# Mutations in a minibinder against a bacterial DUF5666 domain-containing protein

The covered surface of the target, a bacterial DUF5666 domain-containing protein, combined accessible strand backbone, hydrophobic patches and charged side chains. A three-helix minibinder of 91 residues lay across it. All structures and outcomes were computed, and none was confirmed by experiment.

Target: MKMILWLMALLNVANVHAVVDRKCYVELANDTYVVIQGTIKDSQSAEIVFQKKGFELNGQLLMVKRVIECQPTEQTFNLEAAQRQEILQPR

Starting binder: SFFMRIAIALDQIKRKIDLAENDYNEMLDEAKAKGDKKTEKFAKKLVDMALLIQMIIQIARKLVIKRDPKGVLKDLKKLTQNIKDFIAEAN

This is the structural model for those sequences.
């Protein structure tokens, strides 16, 4: 019940800004590397926003320790390690 | 198909949650800068709830993509324990 109310409150946030999709190659708190995708306002820095994100791995919540490279979702990463991780990682 | 429609719905919810999380993080940062402890505590709770919902969405996407209900259940049980620990640390 309480979780449902918080979900509904979060879903009622109205967005009047243009939004863009970004992907970032990041280091998680357990020293693993992943690609995270997310939606931000076009006025926001992906690096700043993604620094505060988390990622689920095998039931564990792992917070982002360091953002390495962000790109628009449709663009190829510059770093080869990021390119390999994006290919390897399930969508 | 049925699973594709669920995946699309999960992606739409995630986009809304991403934007809400970003707004609440801005509220949190502003409250910290002003020394407004009541707003800071409130914004932190909203950020934590948004984060937990995103982790649940990631696990739900695993069911749709991998169709592995035993693995998904294992991840959910582990996440439930991690959520309890995360909330305790945040308070």

Each mutant was built on and compared with the incumbent, the best binder so far.

## 1. L46I/Q54M

Binder Leu46 had no stable target contact, and Gln54 grazed target Lys53. Predicted affinity was essentially unchanged, and the starting design was retained. Neither replacement engaged the target, which probably explained the indifference.

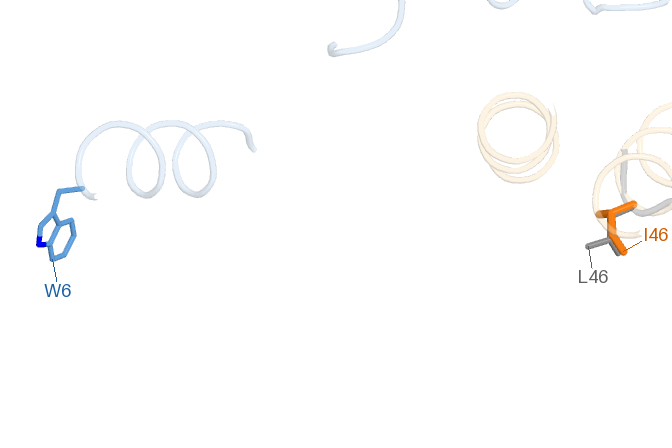
L46I near target Trp6, with the old side chain gray, the new one orange and the target blue. The close-ups each come from a single predicted structure, whose polar contacts are dashed; a bond that most other predictions lack is treated as absent in the text.

## 2. M55F/K78I

Binder Met55 rested on target Gly54, Phe55, Glu56 and Leu61, and binder Lys78 on target Gly59. The mutant scored far below the incumbent. The new ring touched target Glu56 and Gly59, and binder Ile78 kept the Gly59 contact. The binder shifted, and its Gln58 and Ile59 lost interactions with target Glu56, a plausible source of the penalty.

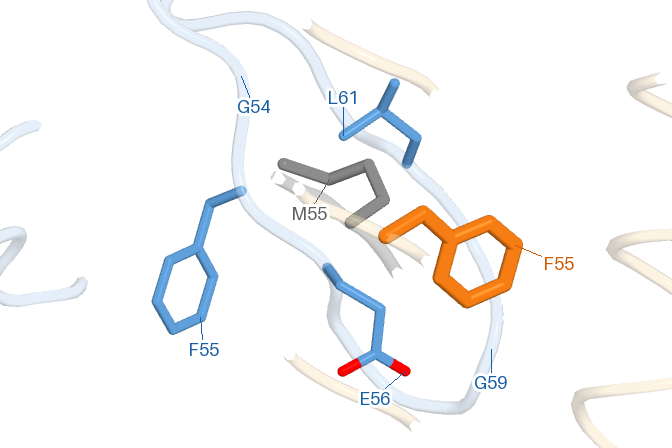
M55F with target Gly54, Phe55, Glu56, Gly59 and Leu61.

## 3. L52Q/M55F

The same Met55 mutation was paired with a change at binder Leu52, which had no lasting target contact. Predicted affinity was higher, and this mutant became the incumbent. Binder Gln52 made no stable contact, but in a shifted pose binder Phe55 covered target Glu56, Gly59, Gln60 and Leu61. The ring's fit apparently depended on the accompanying mutation, so neither change could be credited alone.

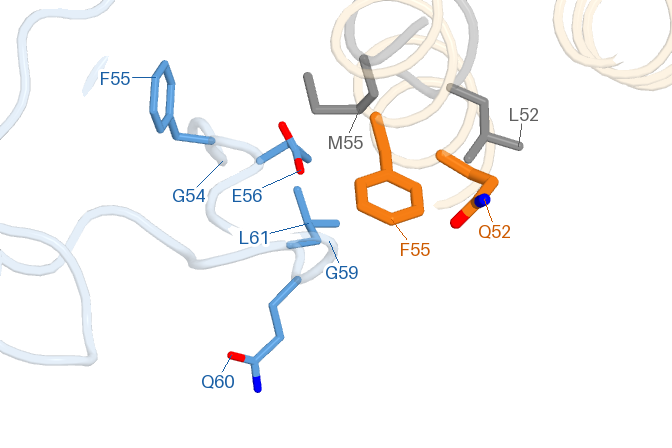
L52Q/M55F with target Gly54, Phe55, Glu56, Gly59, Gln60 and Leu61.

## 4. K16Q/I59A

Binder Lys16 packed against target Leu11 and hydrogen-bonded to its backbone, while binder Ile59 lay against target Glu56. The calculation strongly disfavored the pair. Binder Gln16 still touched Leu11 but bonded to target Asn15 instead. Binder Ala59 still reached Glu56, although its methyl group probably buried less surface.

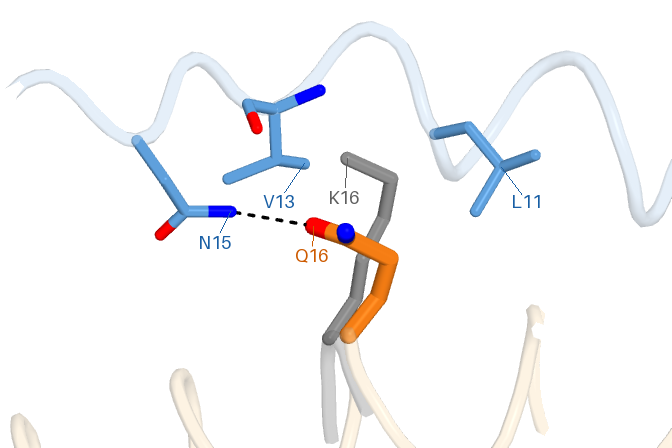
K16Q with target Leu11, Val13 and Asn15.

## 5. I6D/D18N

Binder Ile6 brushed target Ile4. Binder Asp18 bonded to the backbone of target Thr39 and formed a salt bridge with target Lys53. These mutations were expected to reduce affinity greatly. Binder Asn18 kept the backbone bond but offered Lys53 only a neutral hydrogen bond, Asp6 made no stable contact, and Lys14 lost its bond to target Gln37. Weaker charge pairing and a carboxylate near a hydrophobic helix may both have contributed.

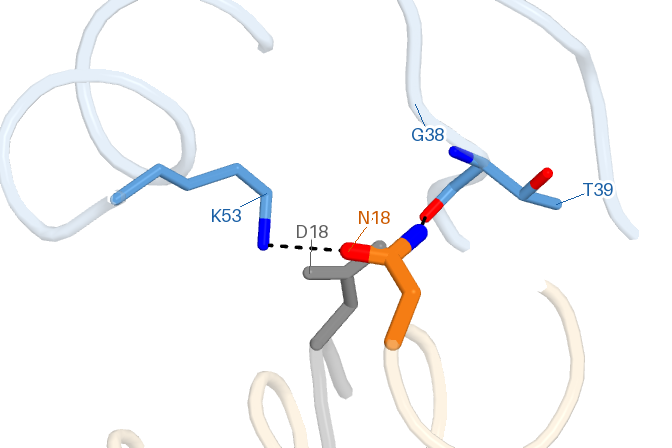
D18N with target Gly38, Thr39 and Lys53.

## 6. R5L/D29T

Binder Arg5 just reached target Met1, and binder Asp29 formed a salt bridge with target Lys52. By the score, the mutant was far inferior. Binder Leu5 made no stable contact, while Thr29 hydrogen-bonded to Lys52. The pose moved, drawing binder Ile59 off target Glu56 and bringing binder Asp75 near that like charge. This rearrangement may have mattered more than the salt bridge.

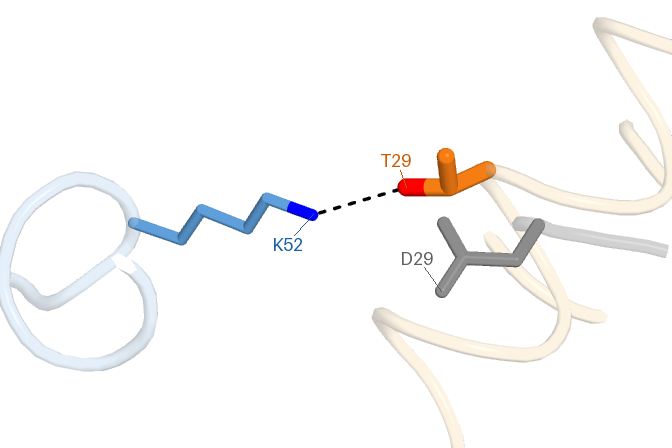
D29T with target Lys52, the old binder superimposed on the new pose.

## 7. L19Q/N25W

Binder Leu19 sat on target Val19, Thr39 and Ile40, and binder Asn25 on target Lys52. Predicted affinity was much lower. Binder Gln19 retained only Val19, Trp25 stayed on Lys52, and Asn22 left target Val49. A polar amide probably suited the largely hydrophobic patch poorly, though the bulky tryptophan could have shared responsibility.

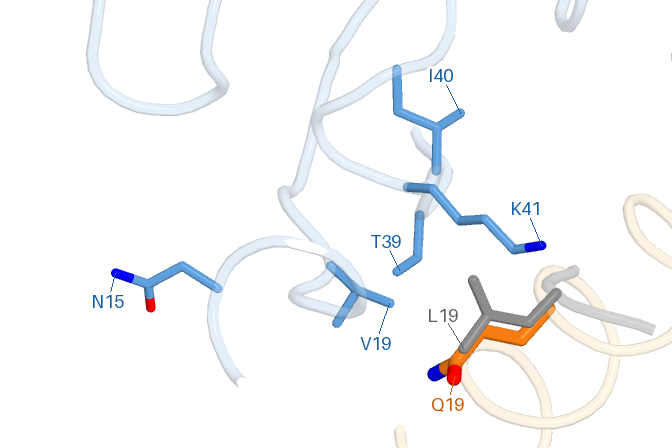
L19Q with target Asn15, Val19, Thr39, Ile40 and Lys41.

## 8. L51F/L73Y

Binder Leu51 contacted target Met63, whereas binder Leu73 had no regular target partner. The pair scored well below the incumbent, a large loss. Binder Phe51 remained on Met63, and Tyr73 skimmed target Met3. The larger rings added little and may have disturbed the fit, since binder Asp18 lost its salt bridge to target Lys53.

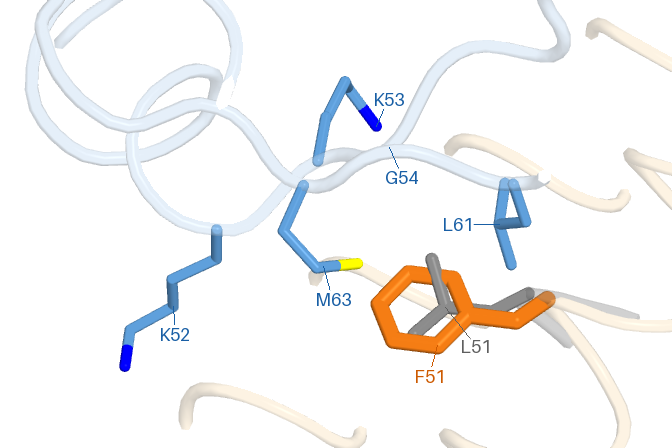
L51F with target Lys52, Lys53, Gly54, Leu61 and Met63.

## 9. D29E/F55M

Binder Asp29 paired with target Lys52, and binder Phe55 covered target Glu56, Gly59, Gln60 and Leu61. The mutant scored about level with the incumbent, which was kept. Binder Glu29 preserved the salt bridge, and Met55 kept the ring's partners except Gly59. An aromatic residue therefore seemed unnecessary here.

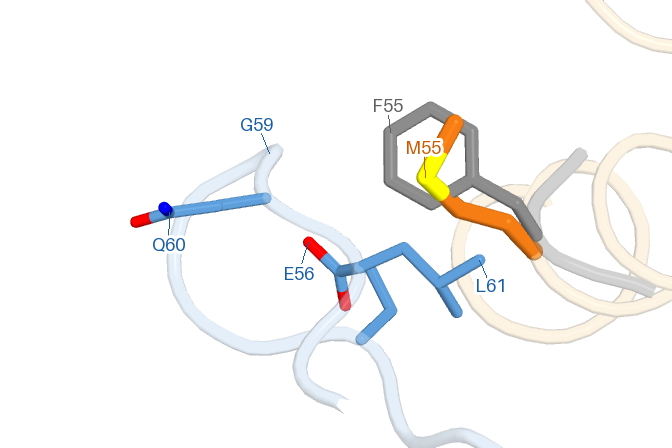
F55M with target Glu56, Gly59, Gln60 and Leu61.

## 10. Q54N/K84Q

Binder Gln54 lightly touched target Lys53, and binder Lys84 lay against target Trp6. The calculation favored this mutant, making it the incumbent. Binder Asn54 had no stable contact, Gln84 grazed target Trp6 and Leu10, and binder Lys62 gained packing against target Glu56. Since both mutated sites lost contact, the benefit may have been indirect.

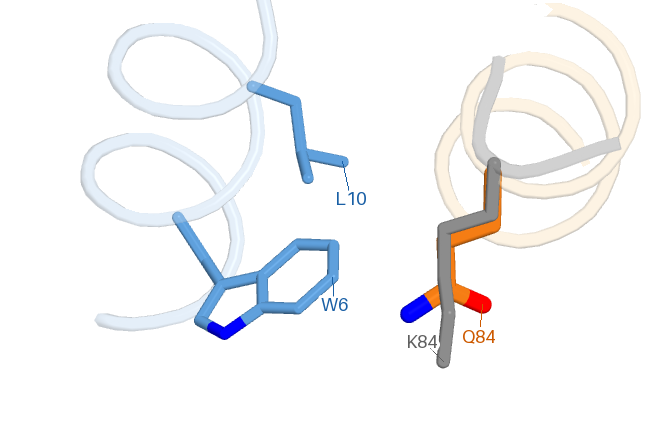
K84Q with target Trp6 and Leu10.

## 11. I6T/T80I

On the target's N-terminal helix, binder Ile6 touched Ile4, and binder Thr80 touched Met3 and Leu7. The mutations were expected to reduce affinity. Both replacements disengaged, binder Ala9 left target Ile4, and binder Ile13 left target Leu7 and Leu11. This wider loosening may have mattered more than either local loss.

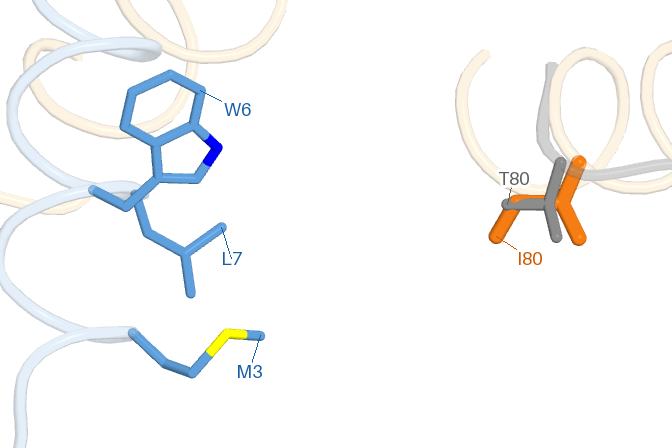
T80I with target Met3, Trp6 and Leu7.

## 12. D23N/L73A

Binder Asp23 formed a salt bridge with target Lys41, while binder Leu73 lacked a target partner. The mutant was inferior by the score. Binder Asn23 kept only a hydrogen bond to Lys41, Ala73 remained unengaged, and some packing on target Ile4 and Leu7 disappeared. The lost charge was a plausible cause, although alanine might also have weakened the binder's own packing.

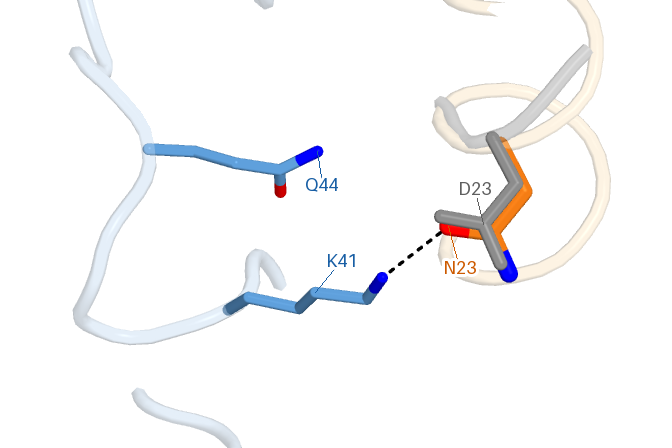
D23N with target Lys41 and Gln44.

## 13. P69K/D75Y

Neither Pro69 nor Asp75, in the binder's third helix, contacted the target consistently. The calculation showed no clear preference, and the incumbent stood. The replacements also stayed off the interface, presumably explaining why such different chemistry was tolerated.

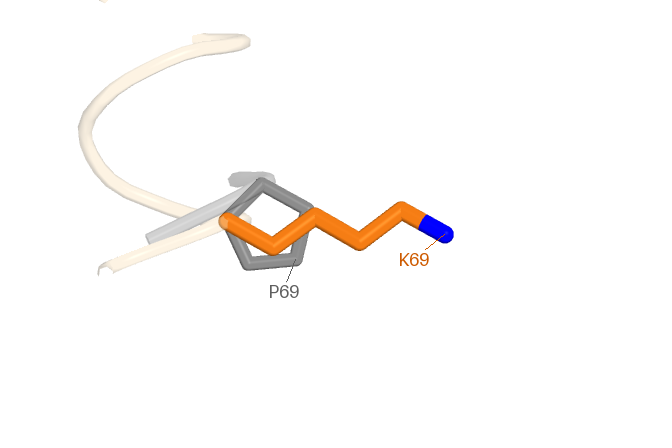
P69K, with no target residue near enough to draw.

## 14. I6T/K16P

Binder Ile6 rested on target Ile4, and binder Lys16 on target Leu11 and Val13. Predicted affinity hardly changed, and the mutations were not adopted. Binder Thr6 disengaged, Pro16 kept only Leu11, and Ala9 and Ile13 left target Ile4 and Leu7, respectively. Those lost contacts thus appeared dispensable. The tolerance of proline, which usually disrupts helices, went unexplained.

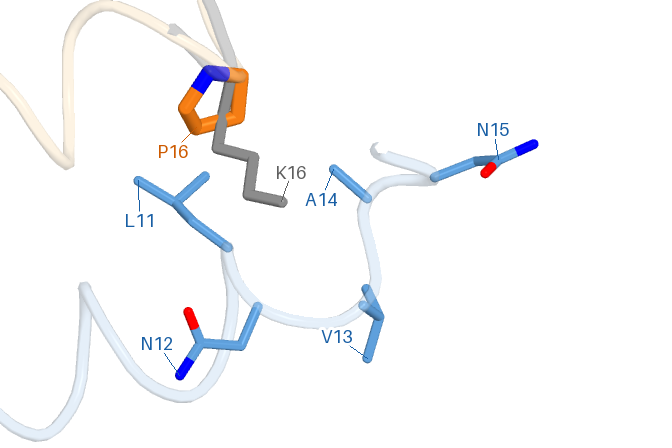
K16P with target Leu11, Asn12, Val13, Ala14 and Asn15.

## 15. D29G/T80M

Binder Asp29 paired with target Lys52, and binder Thr80 met target Met3 and Leu7. The mutant roughly matched the incumbent's score and did not replace it. Neither new residue held a target contact, suggesting that this salt bridge and this packing contributed little.

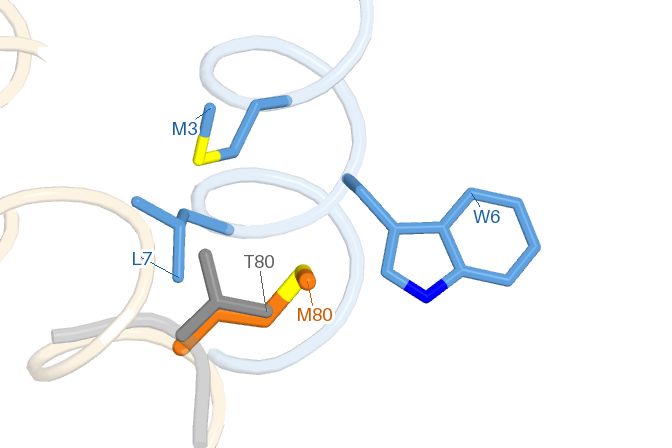
T80M with target Met3, Trp6 and Leu7.

## 16. L51W/I83L

Binder Leu51 touched target Met63, and binder Ile83 nestled among target Leu7, Leu10 and Leu11. The pair was disfavored by the calculation. Binder Trp51 kept Met63 and bonded to the backbone of target Lys52, but binder Leu83 retained only Leu7. Altered branching may have spoiled that fit, although an aromatic residue at binder position 51 had again accompanied a decline.

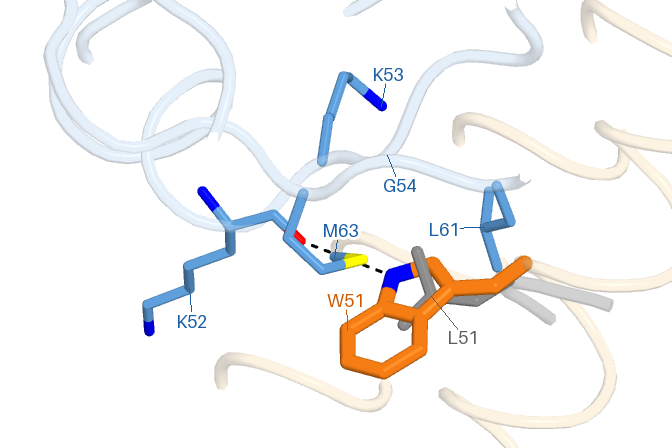
L51W with target Lys52, Lys53, Gly54, Leu61 and Met63.

## 17. D11E/N25Y

Binder Asp11 had no persistent target contact, and Asn25 lay against target Lys52. This mutant scored below the incumbent. Binder Glu11 remained unengaged, while Tyr25 kept the packing and added a bond to the Lys52 backbone. Some contacts with target Ile4 and Leu7 vanished, but mutant 14 had tolerated that, so the contacts gave no clear explanation.

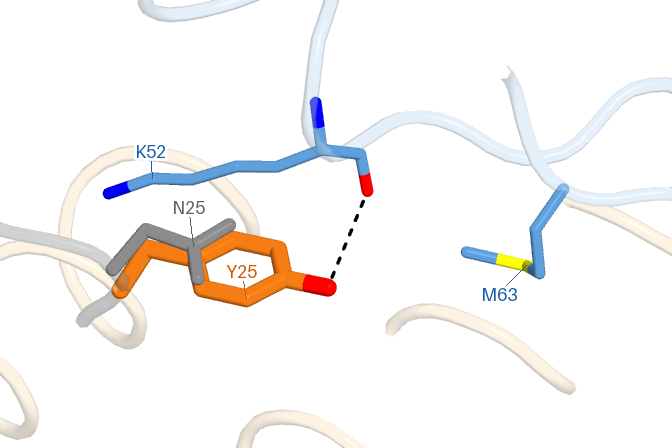
N25Y with target Lys52 and Met63.

## The final design and the target's preferences

Mutant 10, carrying L52Q/Q54N/M55F/K84Q in all, was the best design. It scored far above the starting binder, and its interface was predicted with confidence.

Final binder: SFFMRIAIALDQIKRKIDLAENDYNEMLDEAKAKGDKKTEKFAKKLVDMALQINFIIQIARKLVIKRDPKGVLKDLKKLTQNIQDFIAEAN

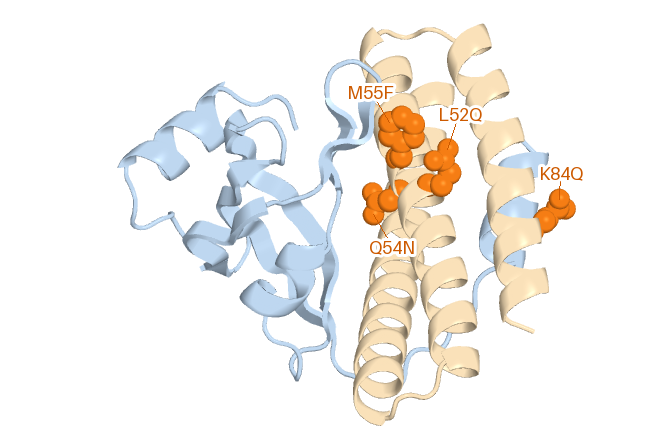
The final complex, with the target pale blue, the binder pale orange and side chains differing from the start as orange spheres.

The predictions favored a first helix with acidic Asp18 and Asp23 near target Lys53 and Lys41, and hydrophobic Leu19 on target Val19, Thr39 and Ile40. Binder Lys14, Asp18 and Asn22 supplied hydrogen bonds to the target's strand backbone. In the second helix, they favored Leu51 against target Met63, phenylalanine or methionine at binder position 55, and binder Gln58, Ile59 and Lys62 around target Glu56. Binder Ile13 and Ile83 provided aliphatic cover for the leucines of the target's N-terminal helix.

Binder positions 46, 69 and 75 appeared permissive, and the salt bridge from position 29 seemed optional. Because mutations came in pairs, individual effects remained inferences. The calculation disfavored mutants that neutralized binder Asp18 or Asp23, made Leu19 polar, shortened Ile59, or placed large aromatic side chains at positions 25 or 51.